Biochemist: How does a binder cover a greasy helical surface fringed with charges while also satisfying the backbone hydrogen bonds of exposed strands? That is the problem this PIN domain-containing protein from Methanothrix sets for a 72-residue minibinder.

The target is: MSNGPIITISILEEAAYVGLSLIYGCHGFKLRDQLKMKLKETARVFLERLKSFLVEFRIKLLSMPEDPDLLLKAVEAYRLLPNDAAIVAACQYYGIEKIATFDSDFNRVASLYVIR

The starting binder is: MSEVDELLKGVNRKNVVVNILASAARKAKKISLKELKEAKKSGKKVTEEEFEIAAIDTIFSVKSKLFRAAMQ

In silico complex, binder last:
């Protein structure tokens, strides 16, 4: 009966990565190496606020389906990068028909209504 | 996954997947870097920690604004 907002773990993962990249001023292997050496206090604050944001907006975190074909077929069918394809795979598995995004790549997914 | 597990989660076609969090962070990055450049042009000294704290505030201000707009 809930109509509340949902994210997948892949959405949360990407959001965490981008924020950490901004805080550390790097990406890729350099970010891995800097994070391995030290967790900046500002990185800790960012991660805590990310968690608080989910609580504030009552965002439900959705587990990914275990069927690899859902992910791989979404990559093939819609030519989405795997992190975006995982979102589509979850929507298909759970019967979710609506996605709020600014990423126009999701317009290729006929089964989803894109909210901008 | 079993049908029981799906029903207990309470997820259905009326729900909305919100995929704006990374976009908000990228937008906040652009804003934060522009503000740092402008501060340096005006001769203002900004420490690394001050920039990071301001960037965190910008990230969550942008996320809140975009999330509210998307959900109306």
């Amino acid at each position: 009966m809930s109509n509340g907002p949902i994210i997948t773990i892949s959405i949360l993962e990407e959001a965490a990565y981008v924020g950490l990249s901004l805080i550390y001023g790097c990406h890729g292997f350099k970010l891995r190496d800097q994070l391995k050496m030290k967790l900046k206090e500002t990185a800790r604050v960012f991660l805590e606020r990310l968690k608080s944001f989910l609580v504030e907006f009552r965002i439900k975190l959705l587990s990914m389906p275990e069927d690899p074909d859902l992910l791989l077929k979404a990559v093939e069918a819609y030519r989405l990068l795997p992190n975006d394809a995982a979102i589509v795979a979850a929507c298909q598995y759970y019967g979710i028909e609506k996605i709020a995004t600014f990423d126009s790549d999701f317009n290729r997914v006929a089964s989803l209504y894109v909210i901008r | 996954m079993s049908e029981v597990d799906e029903l207990l989660k309470g997820v259905n076609r009326k729900n909305v997947v919100v995929n704006i969090l990374a976009s908000a962070a990228r937008k906040a990055k652009k804003i934060s870097l522009k503000e740092l450049k402008e501060a340096k042009k005006s001769g203002k000294k900004v420490t690394e920690e001050e920039f990071e704290i301001a960037a965190i505030d910008t990230i969550f201000s942008v996320k809140s604004k975009l999330f509210r707009a998307a959900m109306q």

Structural biologist: All structures and binding effects here are computed, with nothing measured at the bench. Each trial builds on the best design so far and is compared with it.

Biochemist: The first trial is V46->I, at a binder loop residue with no lasting target contact. What happens?

Structural biologist: It is computed to be neutral and is not kept. Isoleucine finds no stable contact either.

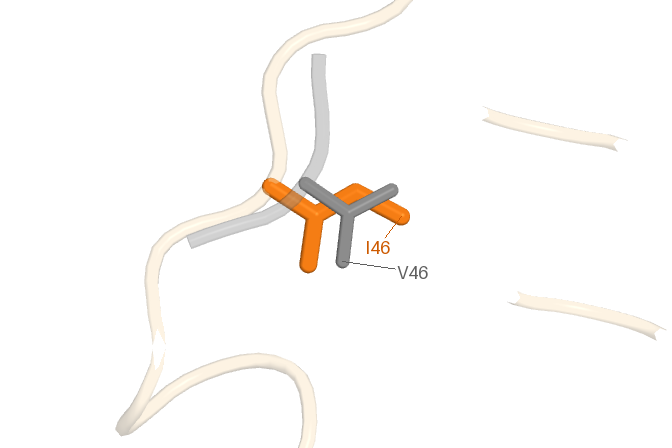
V46->I, with no target residue near enough to draw; close-ups show old side chains gray, new ones orange and target residues blue. Each close-up shows one of several predicted models, with close polar atoms joined by dashes; the description keeps to bonds found in a majority of the models.

Biochemist: And I20->D? This loop isoleucine rests against target F102.

Structural biologist: That is predicted to destabilize the complex greatly. Aspartate only grazes target A100, and binder L21 loses target I7 and I11. A charge probably suits this nonpolar spot poorly.

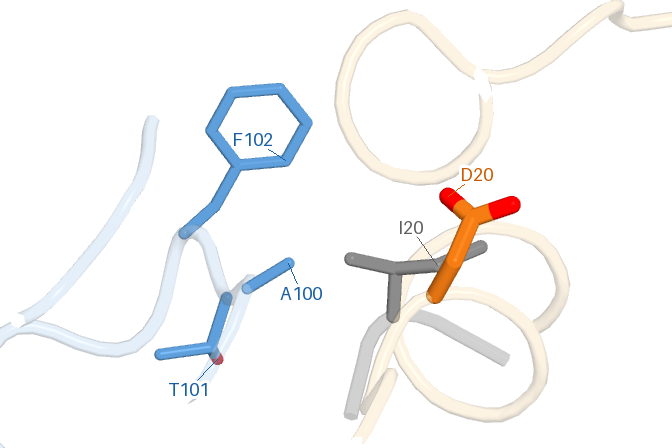
I20->D beside target A100, T101 and F102.

Biochemist: What about V18->I, in the binder's strand, where valine's backbone hydrogen-bonds to target I6?

Structural biologist: Predicted binding is about the same, so valine stays. Isoleucine keeps the bond and reaches target P5, but lost contacts at binder L21 and F51 may offset that.

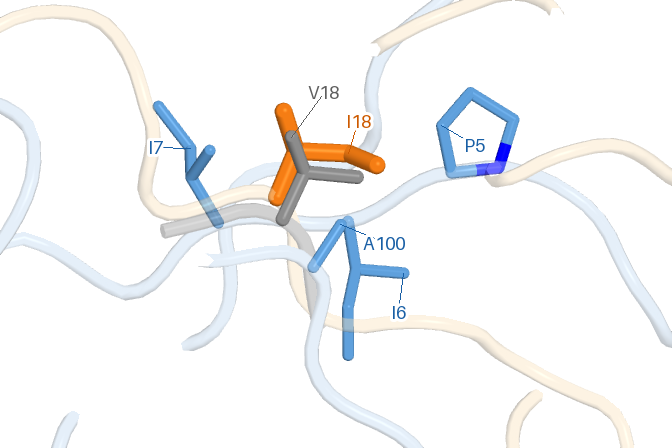
V18->I near target P5, I6 and I7.

Biochemist: Suppose it comes paired, as V16->L/V18->I? Binder V16 also bonds to target I6, and touches K98, I99 and I115.

Structural biologist: The pair is computed to be unfavorable. Leucine trades target I115 for A100, and isoleucine adds target P5. These contacts don't explain the decline.

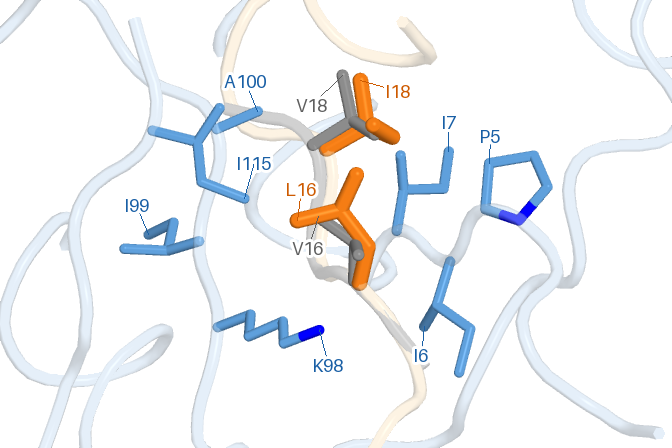
V16->L/V18->I with target P5, I6, A100 and I115.

Biochemist: In the binder's third helix, F67 lies against target P5, F53, F57 and I59. How does F67->Y fare?

Structural biologist: A large destabilization is predicted. Of those partners, tyrosine retains only F57, suggesting that its hydroxyl is hard to accommodate in this hydrophobic patch.

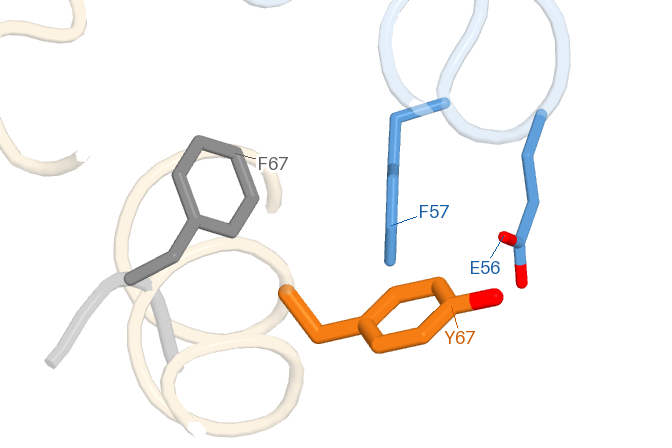
F67->Y near target E56 and F57, with the old binder laid onto the new pose.

Biochemist: Its neighbor R68 forms a salt bridge with target E56 and touches F57. What does R68->N do?

Structural biologist: The prediction hardly moves, and arginine stays. Asparagine holds neither contact, so that bridge probably contributes little.

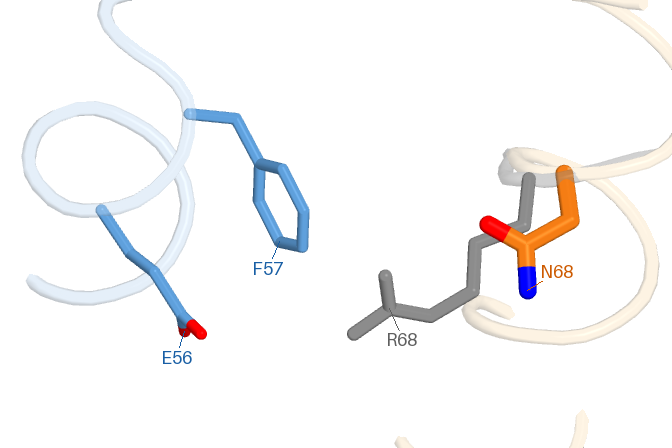
R68->N beside target E56 and F57.

Biochemist: Back at the strand valine bonded to target I6, what of V18->A?

Structural biologist: It is computed to be neutral and is set aside. The bond survives, as it can when only backbone atoms are involved.

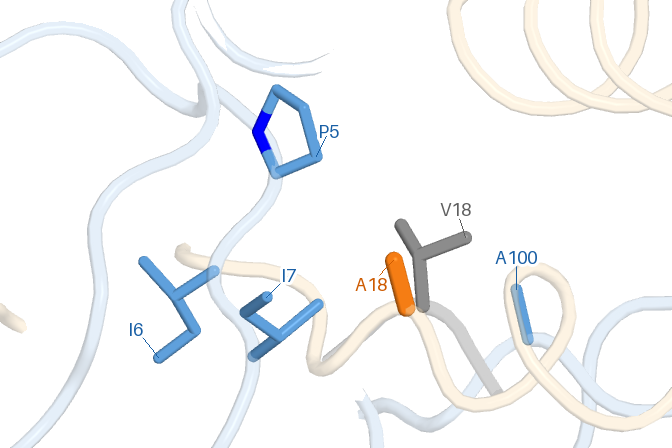
V18->A near target P5, I6 and A100.

Biochemist: How about K63->M, where the third helix meets target F53?

Structural biologist: This is predicted to stabilize the complex and becomes the best design so far. Methionine still touches F53, and binder L33 gains target L22. It likely helps to keep a long, flexible chain while removing a charge beside an aromatic ring.

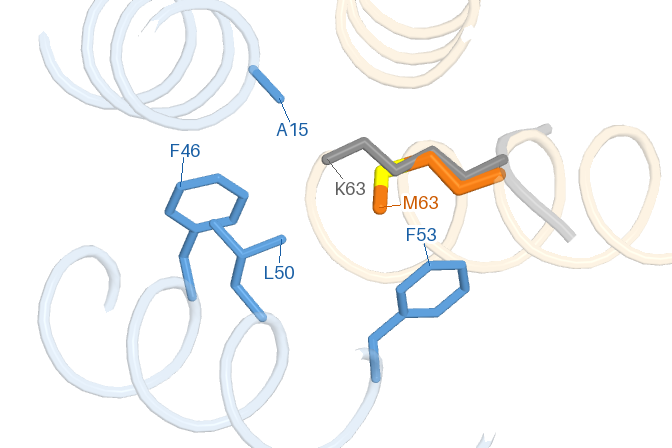
K63->M among target A15, F46, L50 and F53.

Biochemist: In the binder's second helix, A22 touches target E14. What follows from A22->N?

Structural biologist: Computed stability is much the same, so alanine remains. Asparagine adds target A15, but the binder shifts and its V16 loses target K98, I99 and I115, perhaps an even trade.

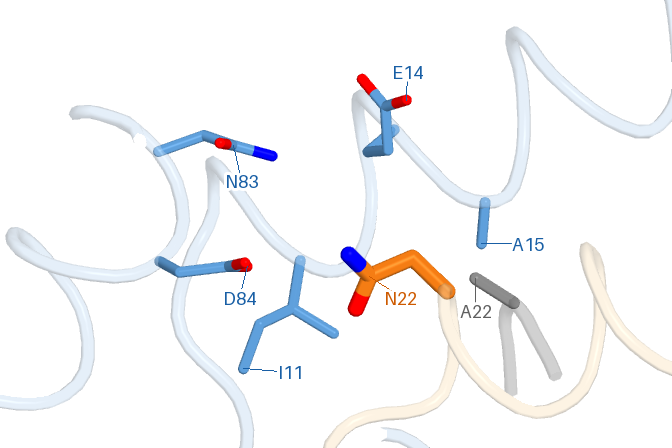
A22->N near target I11, E14 and A15.

Biochemist: And R26->Y/E48->L? These helical residues form salt bridges with target E14 and K40 respectively, and the arginine also touches target V18.

Structural biologist: Together they are computed to be unfavorable. Tyrosine merely brushes target V18, and leucine target K40. Losing both bridges is the likely cost, though their shares can't be separated.

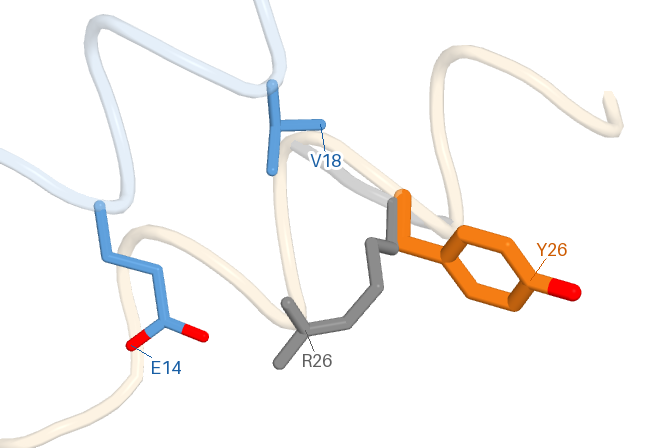
R26->Y beside target E14 and V18.

Biochemist: What about V17->F/E52->F? The strand valine touches target C91, I96 and I99 and pairs with the K98 and A100 backbone. The helical glutamate touches target I23, hydrogen-bonds to T42 and bridges to K40.

Structural biologist: They are predicted to destabilize the complex severely. Binder F17 gains neighbors, including target I7, I11 and I87, while binder F52 lacks both polar bonds. Crowding, lost polar pairing or both could be responsible; more contacts need not mean a better fit.

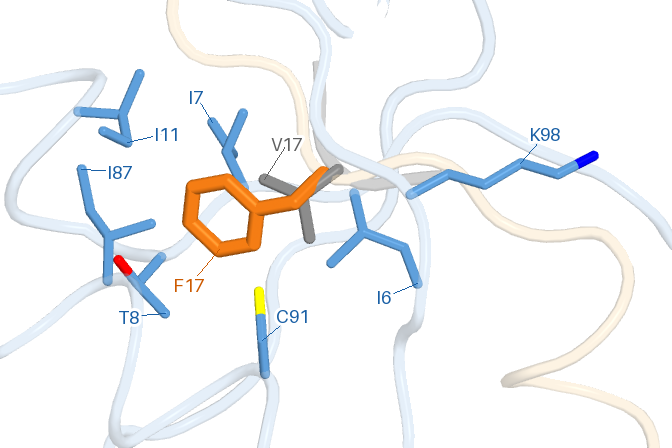
V17->F among target I7, I11, I87 and C91.

Biochemist: And V16->L/M63->L, with valine against target K98, I99 and I115, and methionine against target F53?

Structural biologist: The computed effect is unfavorable. Binder L16 gains a backbone bond to target I6 but loses I115, while binder L63 keeps target F53. Branched leucine may fit less well than methionine, but neither substitution is isolated.

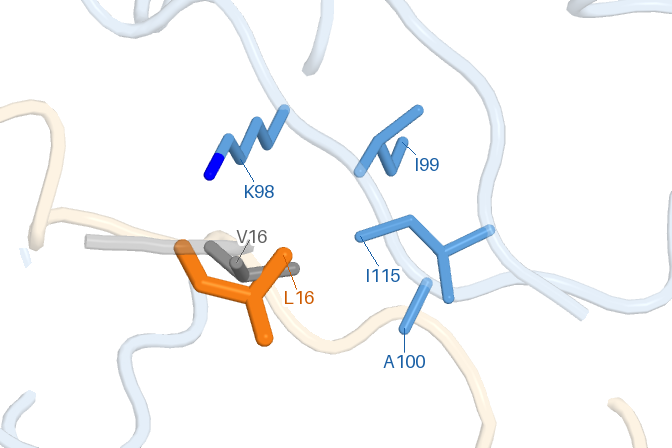
V16->L near target K98, I99 and I115.

Biochemist: Binder I59, in the third helix, sits against target L22 and F46. What does I59->E give?

Structural biologist: Destabilization is predicted. Glutamate only skims target A15, G19 and F46, probably because a carboxylate prefers water to this oily surface.

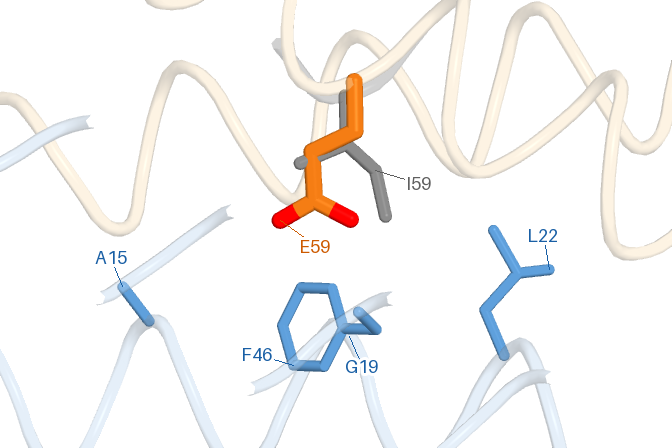
I59->E with target A15, G19, L22 and F46.

Biochemist: What of V16->L/V18->I with binder M63 present? The first valine touches target K98, I99 and I115; the second bonds to target I6.

Structural biologist: Now the pair is computed to be favorable and joins the best design so far. Both residues bond to target I6, leucine reaches target A100, and isoleucine target P5. Binder V11 also gains target I6, K60 and I96. Snugger packing may help, but the pair's own contacts match its earlier trial, so they don't explain the reversal.

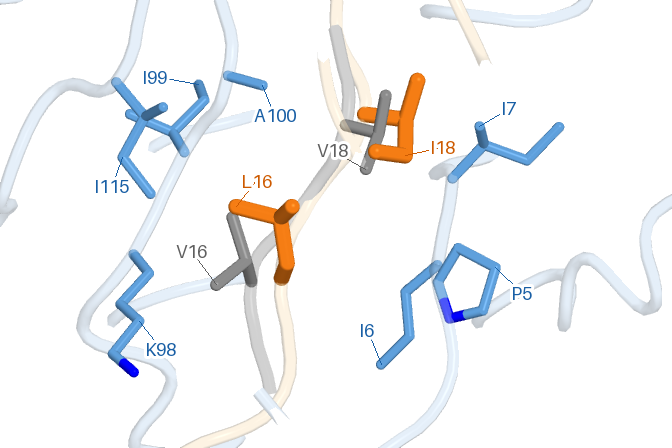
V16->L/V18->I beside target P5, I6, I99 and A100.

Biochemist: How does M63->L/F67->V do? Both residues touch target F53, and the phenylalanine also meets target P5, F57 and I59.

Structural biologist: It is computed to be strongly unfavorable. Leucine keeps its partner, but valine misses target P5 and I59. The missing ring is a plausible cause, though leucine may contribute.

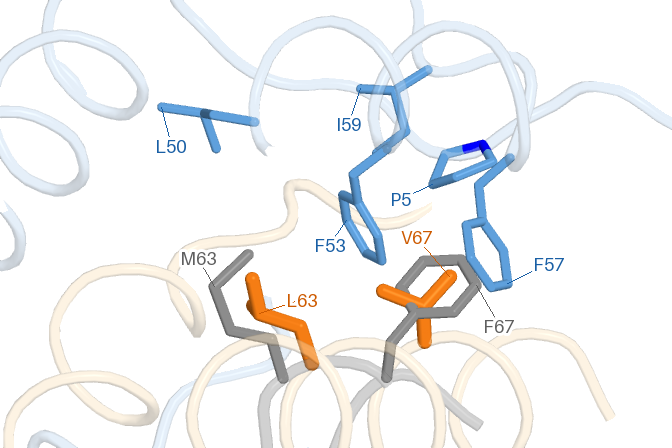
M63->L/F67->V among target P5, F53, F57 and I59.

Biochemist: And L21->M/A70->S? The second-helix leucine contacts target I7 and I11; the third-helix alanine scarcely reaches target A100.

Structural biologist: No real change in stability is predicted, so neither is kept. The binder shifts, methionine swaps target I11 for L54, and serine makes only glancing contacts. Gains and losses may cancel.

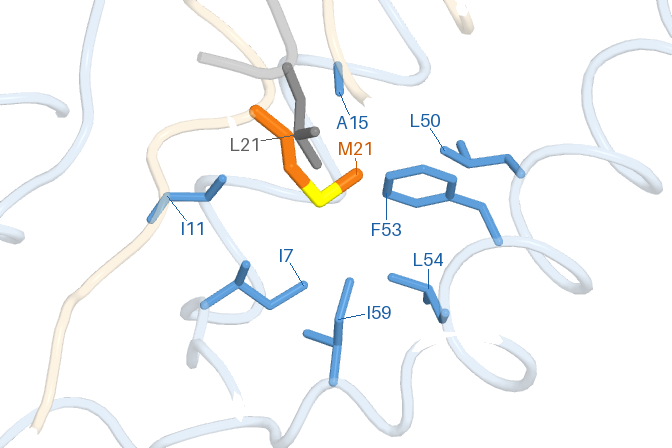
L21->M near target I7, I11 and L54.

Biochemist: What about I56->V, where the third helix touches target I23, T42, F46 and R49?

Structural biologist: That is computed to be neutral, and isoleucine stays. Valine gives up only target T42, so the extra carbon seems dispensable.

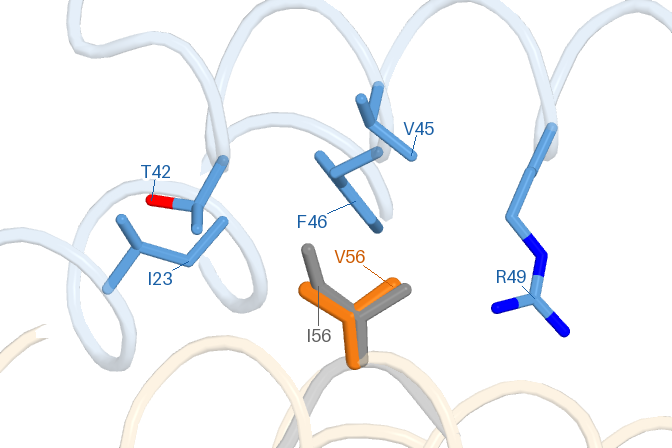
I56->V with target I23, T42, F46 and R49.

Biochemist: Binder I18 touches target P5 and bonds to I6. What comes of I18->Y?

Structural biologist: Tyrosine is predicted to destabilize the complex. Both contacts persist, but binder V11 loses target I6, K60 and I96, hinting that the bulky ring disturbs the preceding loop.

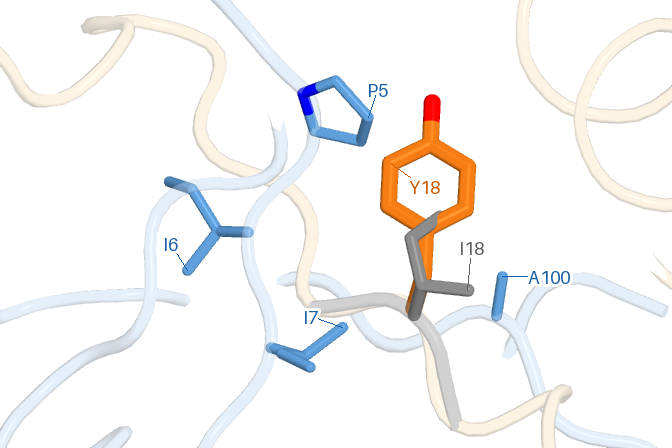
I18->Y near target P5, I6 and I7.

Biochemist: Which design comes out best overall?

Structural biologist: The one carrying V16->L/V18->I/K63->M, computed to be far more favorable than the start, with a confidently predicted interface.

Its sequence is: MSEVDELLKGVNRKNLVINILASAARKAKKISLKELKEAKKSGKKVTEEEFEIAAIDTIFSVMSKLFRAAMQ

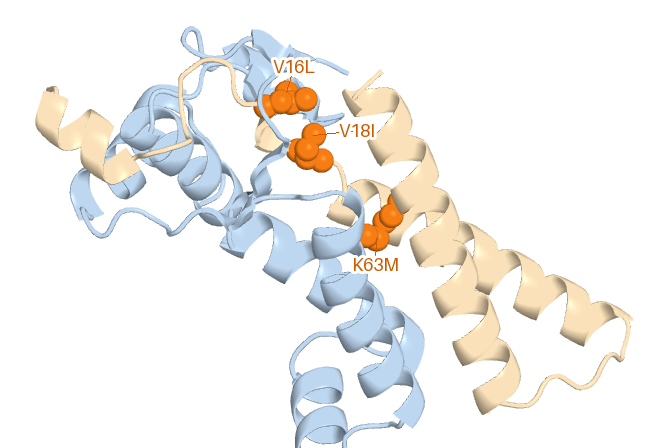
The final complex, with the target pale blue, the binder pale orange and the side chains of V16->L/V18->I/K63->M as orange spheres.

Biochemist: So what does this target want from a binder?

Structural biologist: The predictions favor an aliphatic strand at binder positions 16 to 18, paired with the backbone of target I6, K98 and A100. Leucine at 16 and isoleucine at 18 help together when position 63 is methionine, which itself suits target F53 better than lysine does. They also favor hydrophobic binder residues elsewhere: I20 on target F102, I59 on target L22 and F46, and F67 in the patch around target F53 and F57.

At the rim, binder R26, E48 and E52 seem worth keeping opposite target E14 and K40, though that evidence comes from paired substitutions. The predictions argue against carboxylates at binder positions 20 and 59, tyrosine at 18 or 67 and, less certainly, a bulky ring at 17 or a small side chain at 67.